An arginine stands out among the isoleucines, alanines and serines of this site, a largely nonpolar patch of helix and strand on an archaeal Roadblock/LAMTOR2 domain-containing protein. The binder is a nanobody. Every structure and every verdict on binding here is computed, not measured.

Target: MEATCMPRKKKTVQNLAAVTEPLTVETSTNDLRARLDEIKAYDSVIGYILRNSTSAAIDLKDPTKIIDYAILSSSALDASQKMSELFNLGDVKDIIVEGKDVKVLSLTVDENKISVFMEKNADCGKILKKLRVA

Starting nanobody: QVQLAESGGGLVQAGGSLRLSCAASGRTDTIKHLGWFRQAPGKERDFVAGILLDFNYPYYADSVKGRFTITRDNYKNTLYLQMDSLKPEDTAVYYCKGDVLRGPYGEIYDVWGQGTLVTVSS

Here is the predicted structure of the unmutated complex.
């Protein structure tokens, strides 16, 4: 799904490198995108952010919250990385931040950083199962 | 501390083009979002366009989509707003706004430039 509330011309953004040729890695990224689109169809899911070194996709139910959710996503992933480094935990599998009204699940799959935003009572286990590649 | 300075405003005829600059200085590594807002006389400040810096992800208000383009020069810490096909309705003071995150527990606060006037004549 390519629909966003933010009309971004992906090929005209100078600092966003387009992945021009699909490889096995791009097939994996396209598969993640498809899983995220299925997850977004859940009633309890507010939206998601998917990014890697060359591209980003953001799909939020309420685009007016893009700054807050982007900062939340970056901060959660940064915190998990810092904790892993400080305590020598290795690769962090995921992090869940649960607030009053919103919960964010953040994880890294291969080189893709993912945040899924959802209602407080959403089932993170179900979402993790859909995203994890064992 | 972060400081923002806008430049590039002026008078232009309808259908013309103008490029605004927002130069960021100070602790620019703490900026998470840079954006443009505008305020016409007697109206509230309206969002025009912005970029999520960590994501390199620009986005636009519907009223300017396809006419305005954000670019940036990371070397100069400068955000640009290229404004094409300008209309009299685009006449406003244009402000650059930064969303800044500081410290390990993160406090988010706004930084605003002083604004630059754009006048689009018929």
């Amino acid at each position: 799904m390519e629909a966003t509330c933010m009309p971004r011309k992906k090929k005209t953004v100078q600092n966003l490198a387009a992945v021009t040729e699909p490889l096995t890695v791009e097939t994996s990224t396209n598969d993640l995108r498809a899983r995220l689109d299925e997850i977004k169809a859940y009633d309890s899911v507010i939206g998601y952010i998917l990014r890697n070194s060359t591209s980003a996709a953001i799909d939020l139910k309420d685009p007016t919250k893009i700054i807050d959710y982007a900062i939340l996503s970056s901060s959660a992933l940064d915190a998990s990385q810092k904790m892993s480094e400080l305590f020598n935990l290795g690769d962090v599998k995921d992090i869940i931040v649960e607030g009053k009204d919103v919960k964010v699940l953040s994880l890294t799959v291969d080189e893709n950083k993912i945040s899924v935003f959802m209602e407080k009572n959403a089932d993170c286990g179900k979402i993790l199962k859909k995203l994890r590649v064992a | 501390q972060v400081q923002l300075a806008e430049s590039g405003g002026g008078l232009v005829q309808a259908g013309g083009s103008l490029r605004l600059s927002c130069a960021a200085s100070g602790r620019t590594d703490t900026i998470k979002h840079l954006g443009w807002f505008r305020q016409a006389p007697g109206k509230e400040r309206d969002f025009v366009a912005g970029i999520l810096l960590d994501f390199n992800y620009p986005y636009y208000a519907d009223s300017v989509k396809g006419r305005f383009t954000i670019t940036r020069d990371n070397y100069k810490n400068t955000l640009y707003l290229q404004m094409d096909s300008l209309k009299p309705e685009d006449t406003a003071v244009y402000y650059c706004k930064g969303d800044v995150l500081r410290g390990p527990y993160g406090e988010i606060y706004d930084v605003w430039g002083q604004g630059t006037l754009v006048t689009v004549s018929s």

Numbering runs sequentially along each chain, without an antibody scheme. At the start, the nanobody's CDR2 lays L52, F55, Y57 and Y59 across target I49, R51, I58, I66, I67 and A70, while CDR1 and CDR3 meet target I67 and I71. Each step makes substitutions in the best nanobody so far, the template.

With D54→N/F55→M/I108→L, the modelled interaction gets much weaker. In the template, D54 grazes target R51 and S74, F55 rests against target I49, R51 and A70, and I108 meets target I71. The variant cannot be placed reliably. Losing the aromatic ring may matter, but the three substitutions cannot be separated.

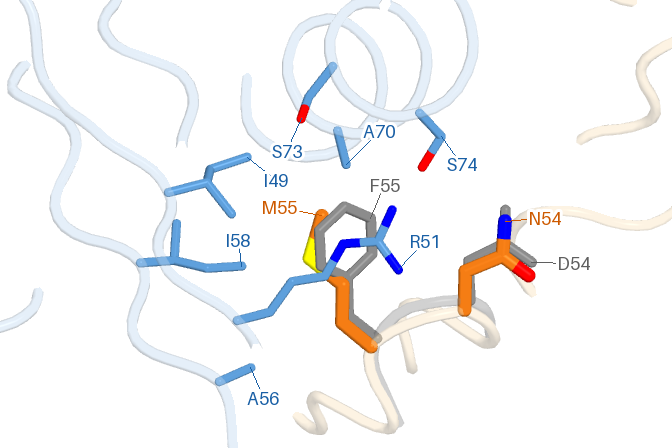
F55→M and D54→N are overlaid on the earlier pose near target I49, R51, A70 and S74, with old side chains gray, new ones orange and target residues blue. Throughout, dashed lines are the polar contacts of just the one model drawn; a bond that most other predictions lack is treated as absent in the text.

N56→G is strongly disfavored by the calculation. Binder N56 has no persistent target contact and the variant has no dependable pose, so contacts do not explain this. Glycine may make CDR2 too flexible.

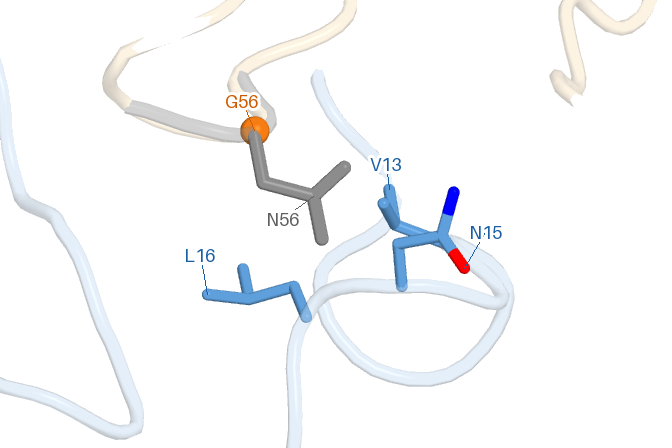
N56→G is overlaid on the earlier pose, with target V13, N15 and L16.

The F55→L/P58→M/L101→P variant is predicted to bind far more weakly. The pose shifts, and L55 keeps target R51 but lets go of I49 and A70. Binder position 58 makes no lasting contact either way, and P101 loses the leucine's light touch on target I71 and S75. Reduced packing is a plausible cause, though removing one proline and adding another could also reshape the loops.

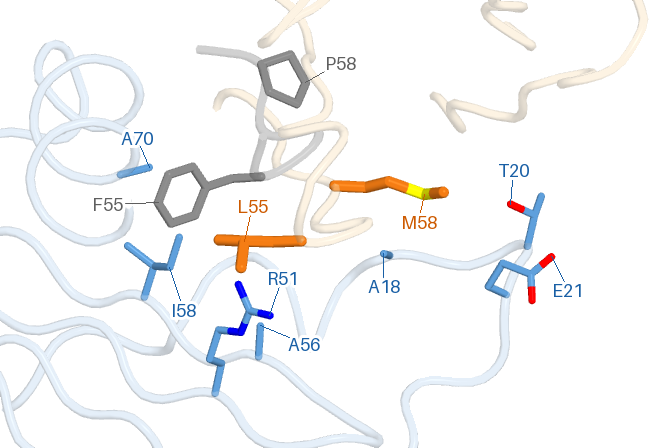
F55→L and P58→M appear with target R51, A56, I58 and A70.

For Y57→E, the predicted effect is large and negative. The tyrosine lies against target I58 and I66, whereas the glutamate variant finds no convincing placement. A carboxylate would be a poor partner for two isoleucines.

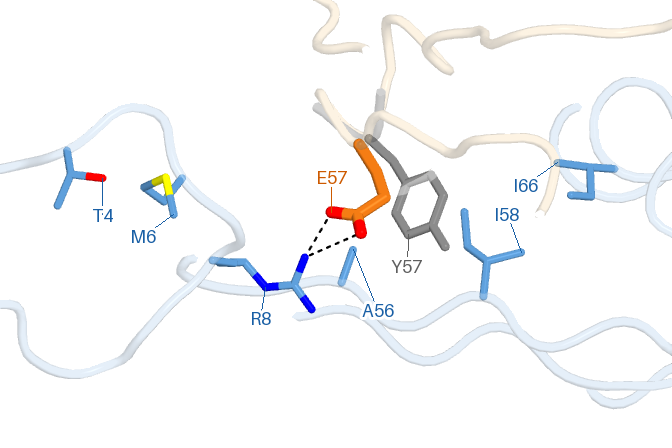
Y57→E is shown beside target A56, I58 and I66.

Y59→V is computed to be unfavorable. The tyrosine touches target I66, while the shorter valine meets I67 in a shifted pose. Binder L52 loses target I66, and binder D99 moves from target I67 to I71. Target D78 gains a salt bridge to binder K32 but also comes close to the like charge of binder D54. The new ion pair apparently does not repay the disturbance.

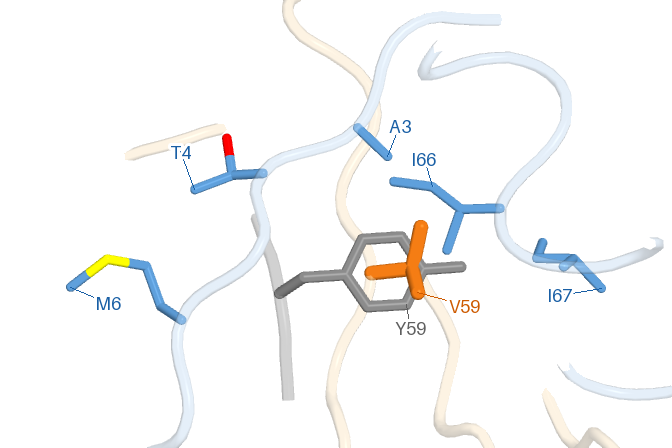
Y59→V is drawn with target I66 and I67.

Y57→W makes the modelled interaction much weaker. No trustworthy pose replaces the tyrosine's packing on target I58 and I66. Aromatic character alone seems insufficient, and the indole may be too bulky.

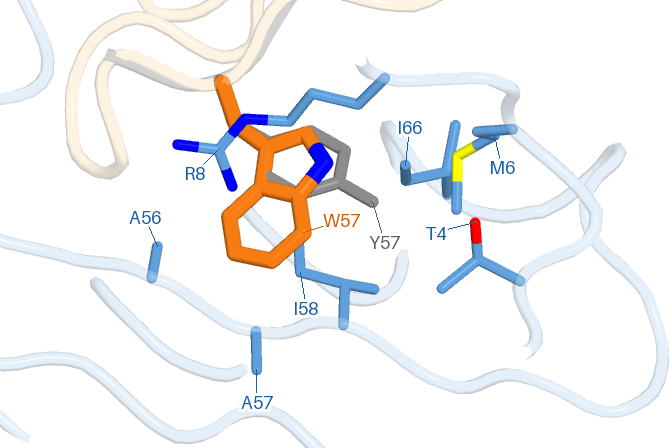
Y57→W is superimposed on the earlier pose near target A56, A57, I58 and I66.

The calculation strongly disfavors Y57→T. The variant's placement is uncertain, but a short, branched side chain probably cannot span target I58 and I66 as the ring does.

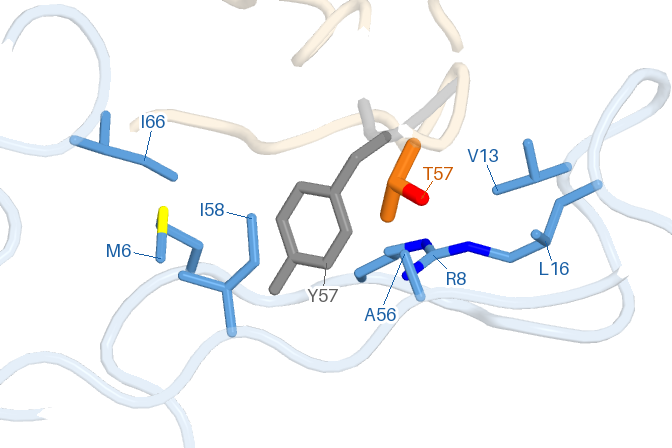
Y57→T is superimposed on the earlier pose beside target A56, I58 and I66.

With Y57→N, the nanobody is predicted to bind far more weakly. Again no reliable pose emerges. Asparagine can form hydrogen bonds, as tyrosine can, but offers little nonpolar surface to the target's isoleucines.

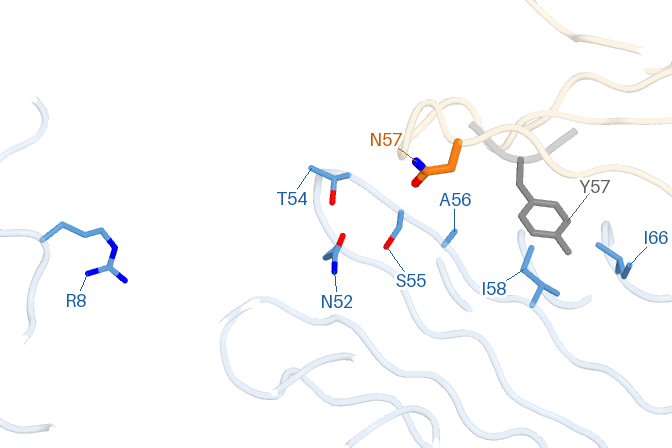
Y57→N appears with target A56, I58 and I66.

With I108→K, the nanobody is predicted to bind more tightly. The pose shifts, and packing against target I71 gives way to a salt bridge with target D68. Lysine's long, charged side chain seems to suit a spot where an acid borders the nonpolar patch. This variant replaces the starting design as the template.

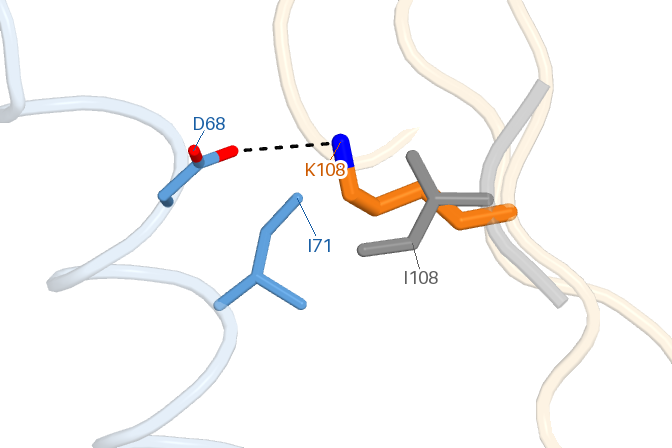
I108→K is shown with target D68 and I71.

The predicted effect of D99→N/K108→I/Y109→V is negative. Binder position 99 stays against target I67, and position 109 has no regular partner before or after. The restored I108 trades the salt bridge with target D68 for packing on I71. That reversal fits the previous step, although the other substitutions may contribute, and the template keeps K108.

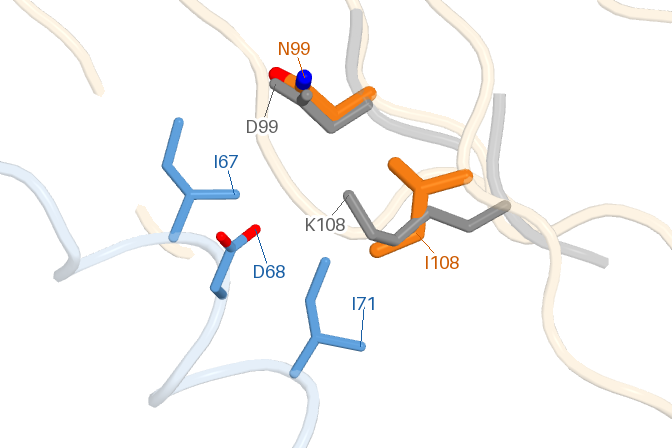
K108→I and D99→N are drawn beside target I67, D68 and I71.

L52→M is computed to be highly unfavorable. The leucine sits against target I66 and A70, while methionine retains only A70. As the pose moves, binder F55 also loses a contact it has in this template with target S74. A compact, branched side chain may seat CDR2 better than a longer, flexible one.

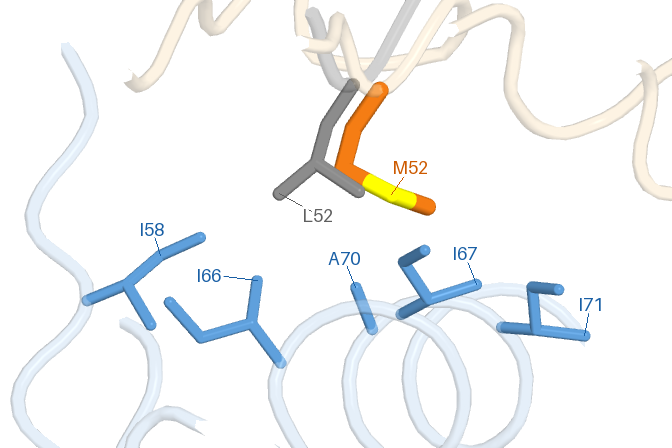
L52→M is shown among target I66, I67, A70 and I71.

K32→F/P58→R/G106→R is favored by the calculation. Where binder K32 meets only target I71, F32 covers A70, I71 and S74, as suits a broad ring on a mostly nonpolar helix face. R106 hydrogen-bonds to target S74 and S75, whereas the glycine has no stable contact. R58, like the proline, has none. Binder L101 now settles against target I71, and K108 loses its salt bridge to target D68. The added packing and hydrogen bonds plausibly outweigh that loss, but no single substitution can take the credit. All three join K108 in the template.

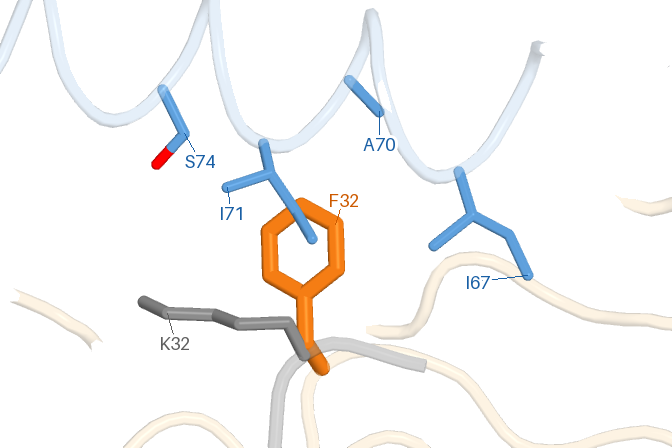
K32→F appears with target I67, A70, I71 and S74.

The modelled interaction gets much weaker with N56→R/Y57→S/D99→S. In this template, Y57 lies along target strand residues A56, A57 and I58, D99 touches target I67, and N56 has no steady partner. The variant cannot be positioned with confidence. Earlier steps cast suspicion on the lost tyrosine, though binder position 56 is sensitive too.

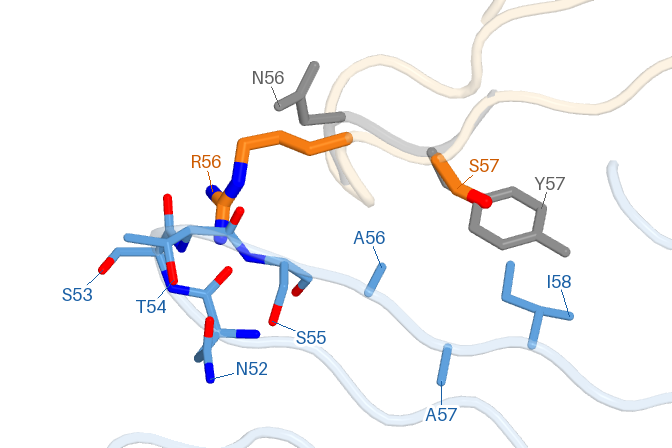
Y57→S and N56→R are overlaid on the earlier pose near target A56, A57 and I58.

Y57→V has a strongly negative predicted effect. Valine still touches target A56 and I58, but A57 is lost and the pose shifts. Being hydrophobic is apparently no substitute for the ring's reach and flat shape.

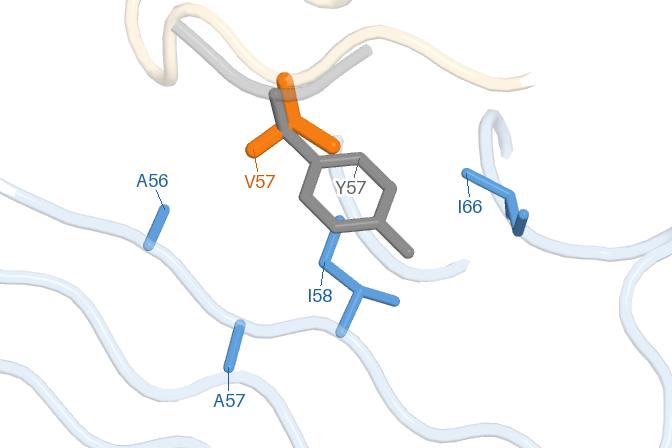
Y57→V is drawn with target A56, A57, I58 and I66.

L52→I/F55→L/Y57→D is heavily disfavored by the calculation. The original side chains together cover target I49, R51, A56, A57, I58, I66 and A70, and no credible pose survives their replacement. Removing two rings while bringing a charge to this surface probably undermines CDR2 packing, though the individual costs are unknown.

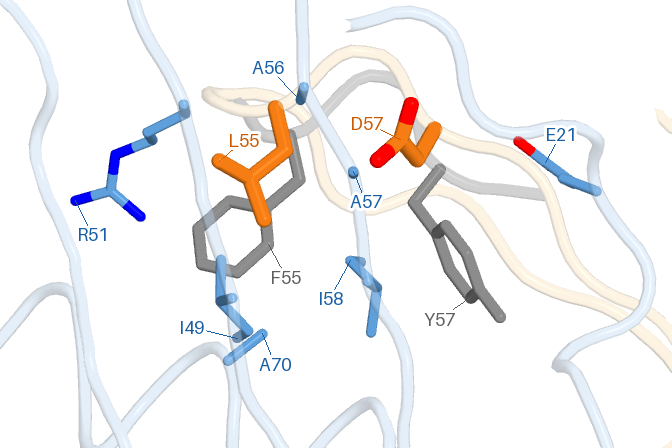
F55→L and Y57→D appear with target I49, R51, A56, A57, I58 and A70.

The best design overall carries K32→F/P58→R/G106→R/I108→K. Its interface is confidently modelled, and it is predicted to bind far more tightly than the starting nanobody.

Final nanobody: QVQLAESGGGLVQAGGSLRLSCAASGRTDTIFHLGWFRQAPGKERDFVAGILLDFNYRYYADSVKGRFTITRDNYKNTLYLQMDSLKPEDTAVYYCKGDVLRGPYREKYDVWGQGTLVTVSS

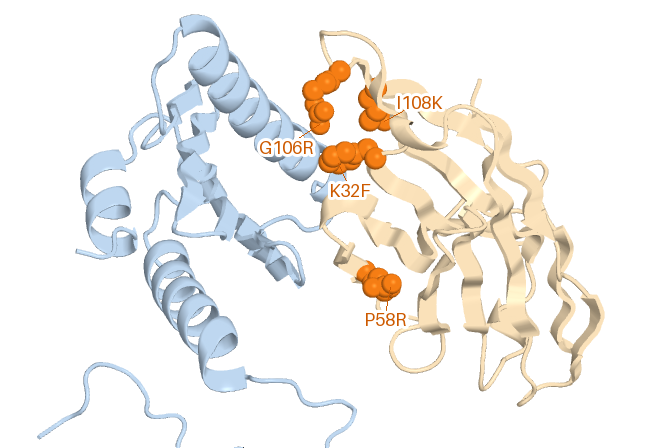
The whole final complex shows the target in pale blue and the binder in pale orange, with side chains that differ from the start as orange spheres.

Against this target, the predictions favor a closely fitted, nonpolar CDR2. The clearest preference is for tyrosine at binder position 57, along target A56 to I58, where smaller, acidic and larger aromatic replacements are all strongly disfavored. Leucine is preferred to methionine at 52, against target I66 and A70, and tyrosine to valine at 59, against I66. Binder F55 also looks worth keeping over target I49, R51 and A70, although it is only ever changed alongside other residues.

Along the target helix, the favored design keeps binder H33 and D99 on target I67 and binder L101 on target I71. It adds an aromatic ring at 32 and a long hydrogen-bond donor at 106 that reaches target S74 and S75, both supported only as a set with binder R58. Lysine is favored over isoleucine at 108, though it ends up against target I71 without its salt bridge. The predictions argue against glycine at binder position 56, against shrinking the CDR2 rings, and against putting an acid where the tyrosine meets the target strand.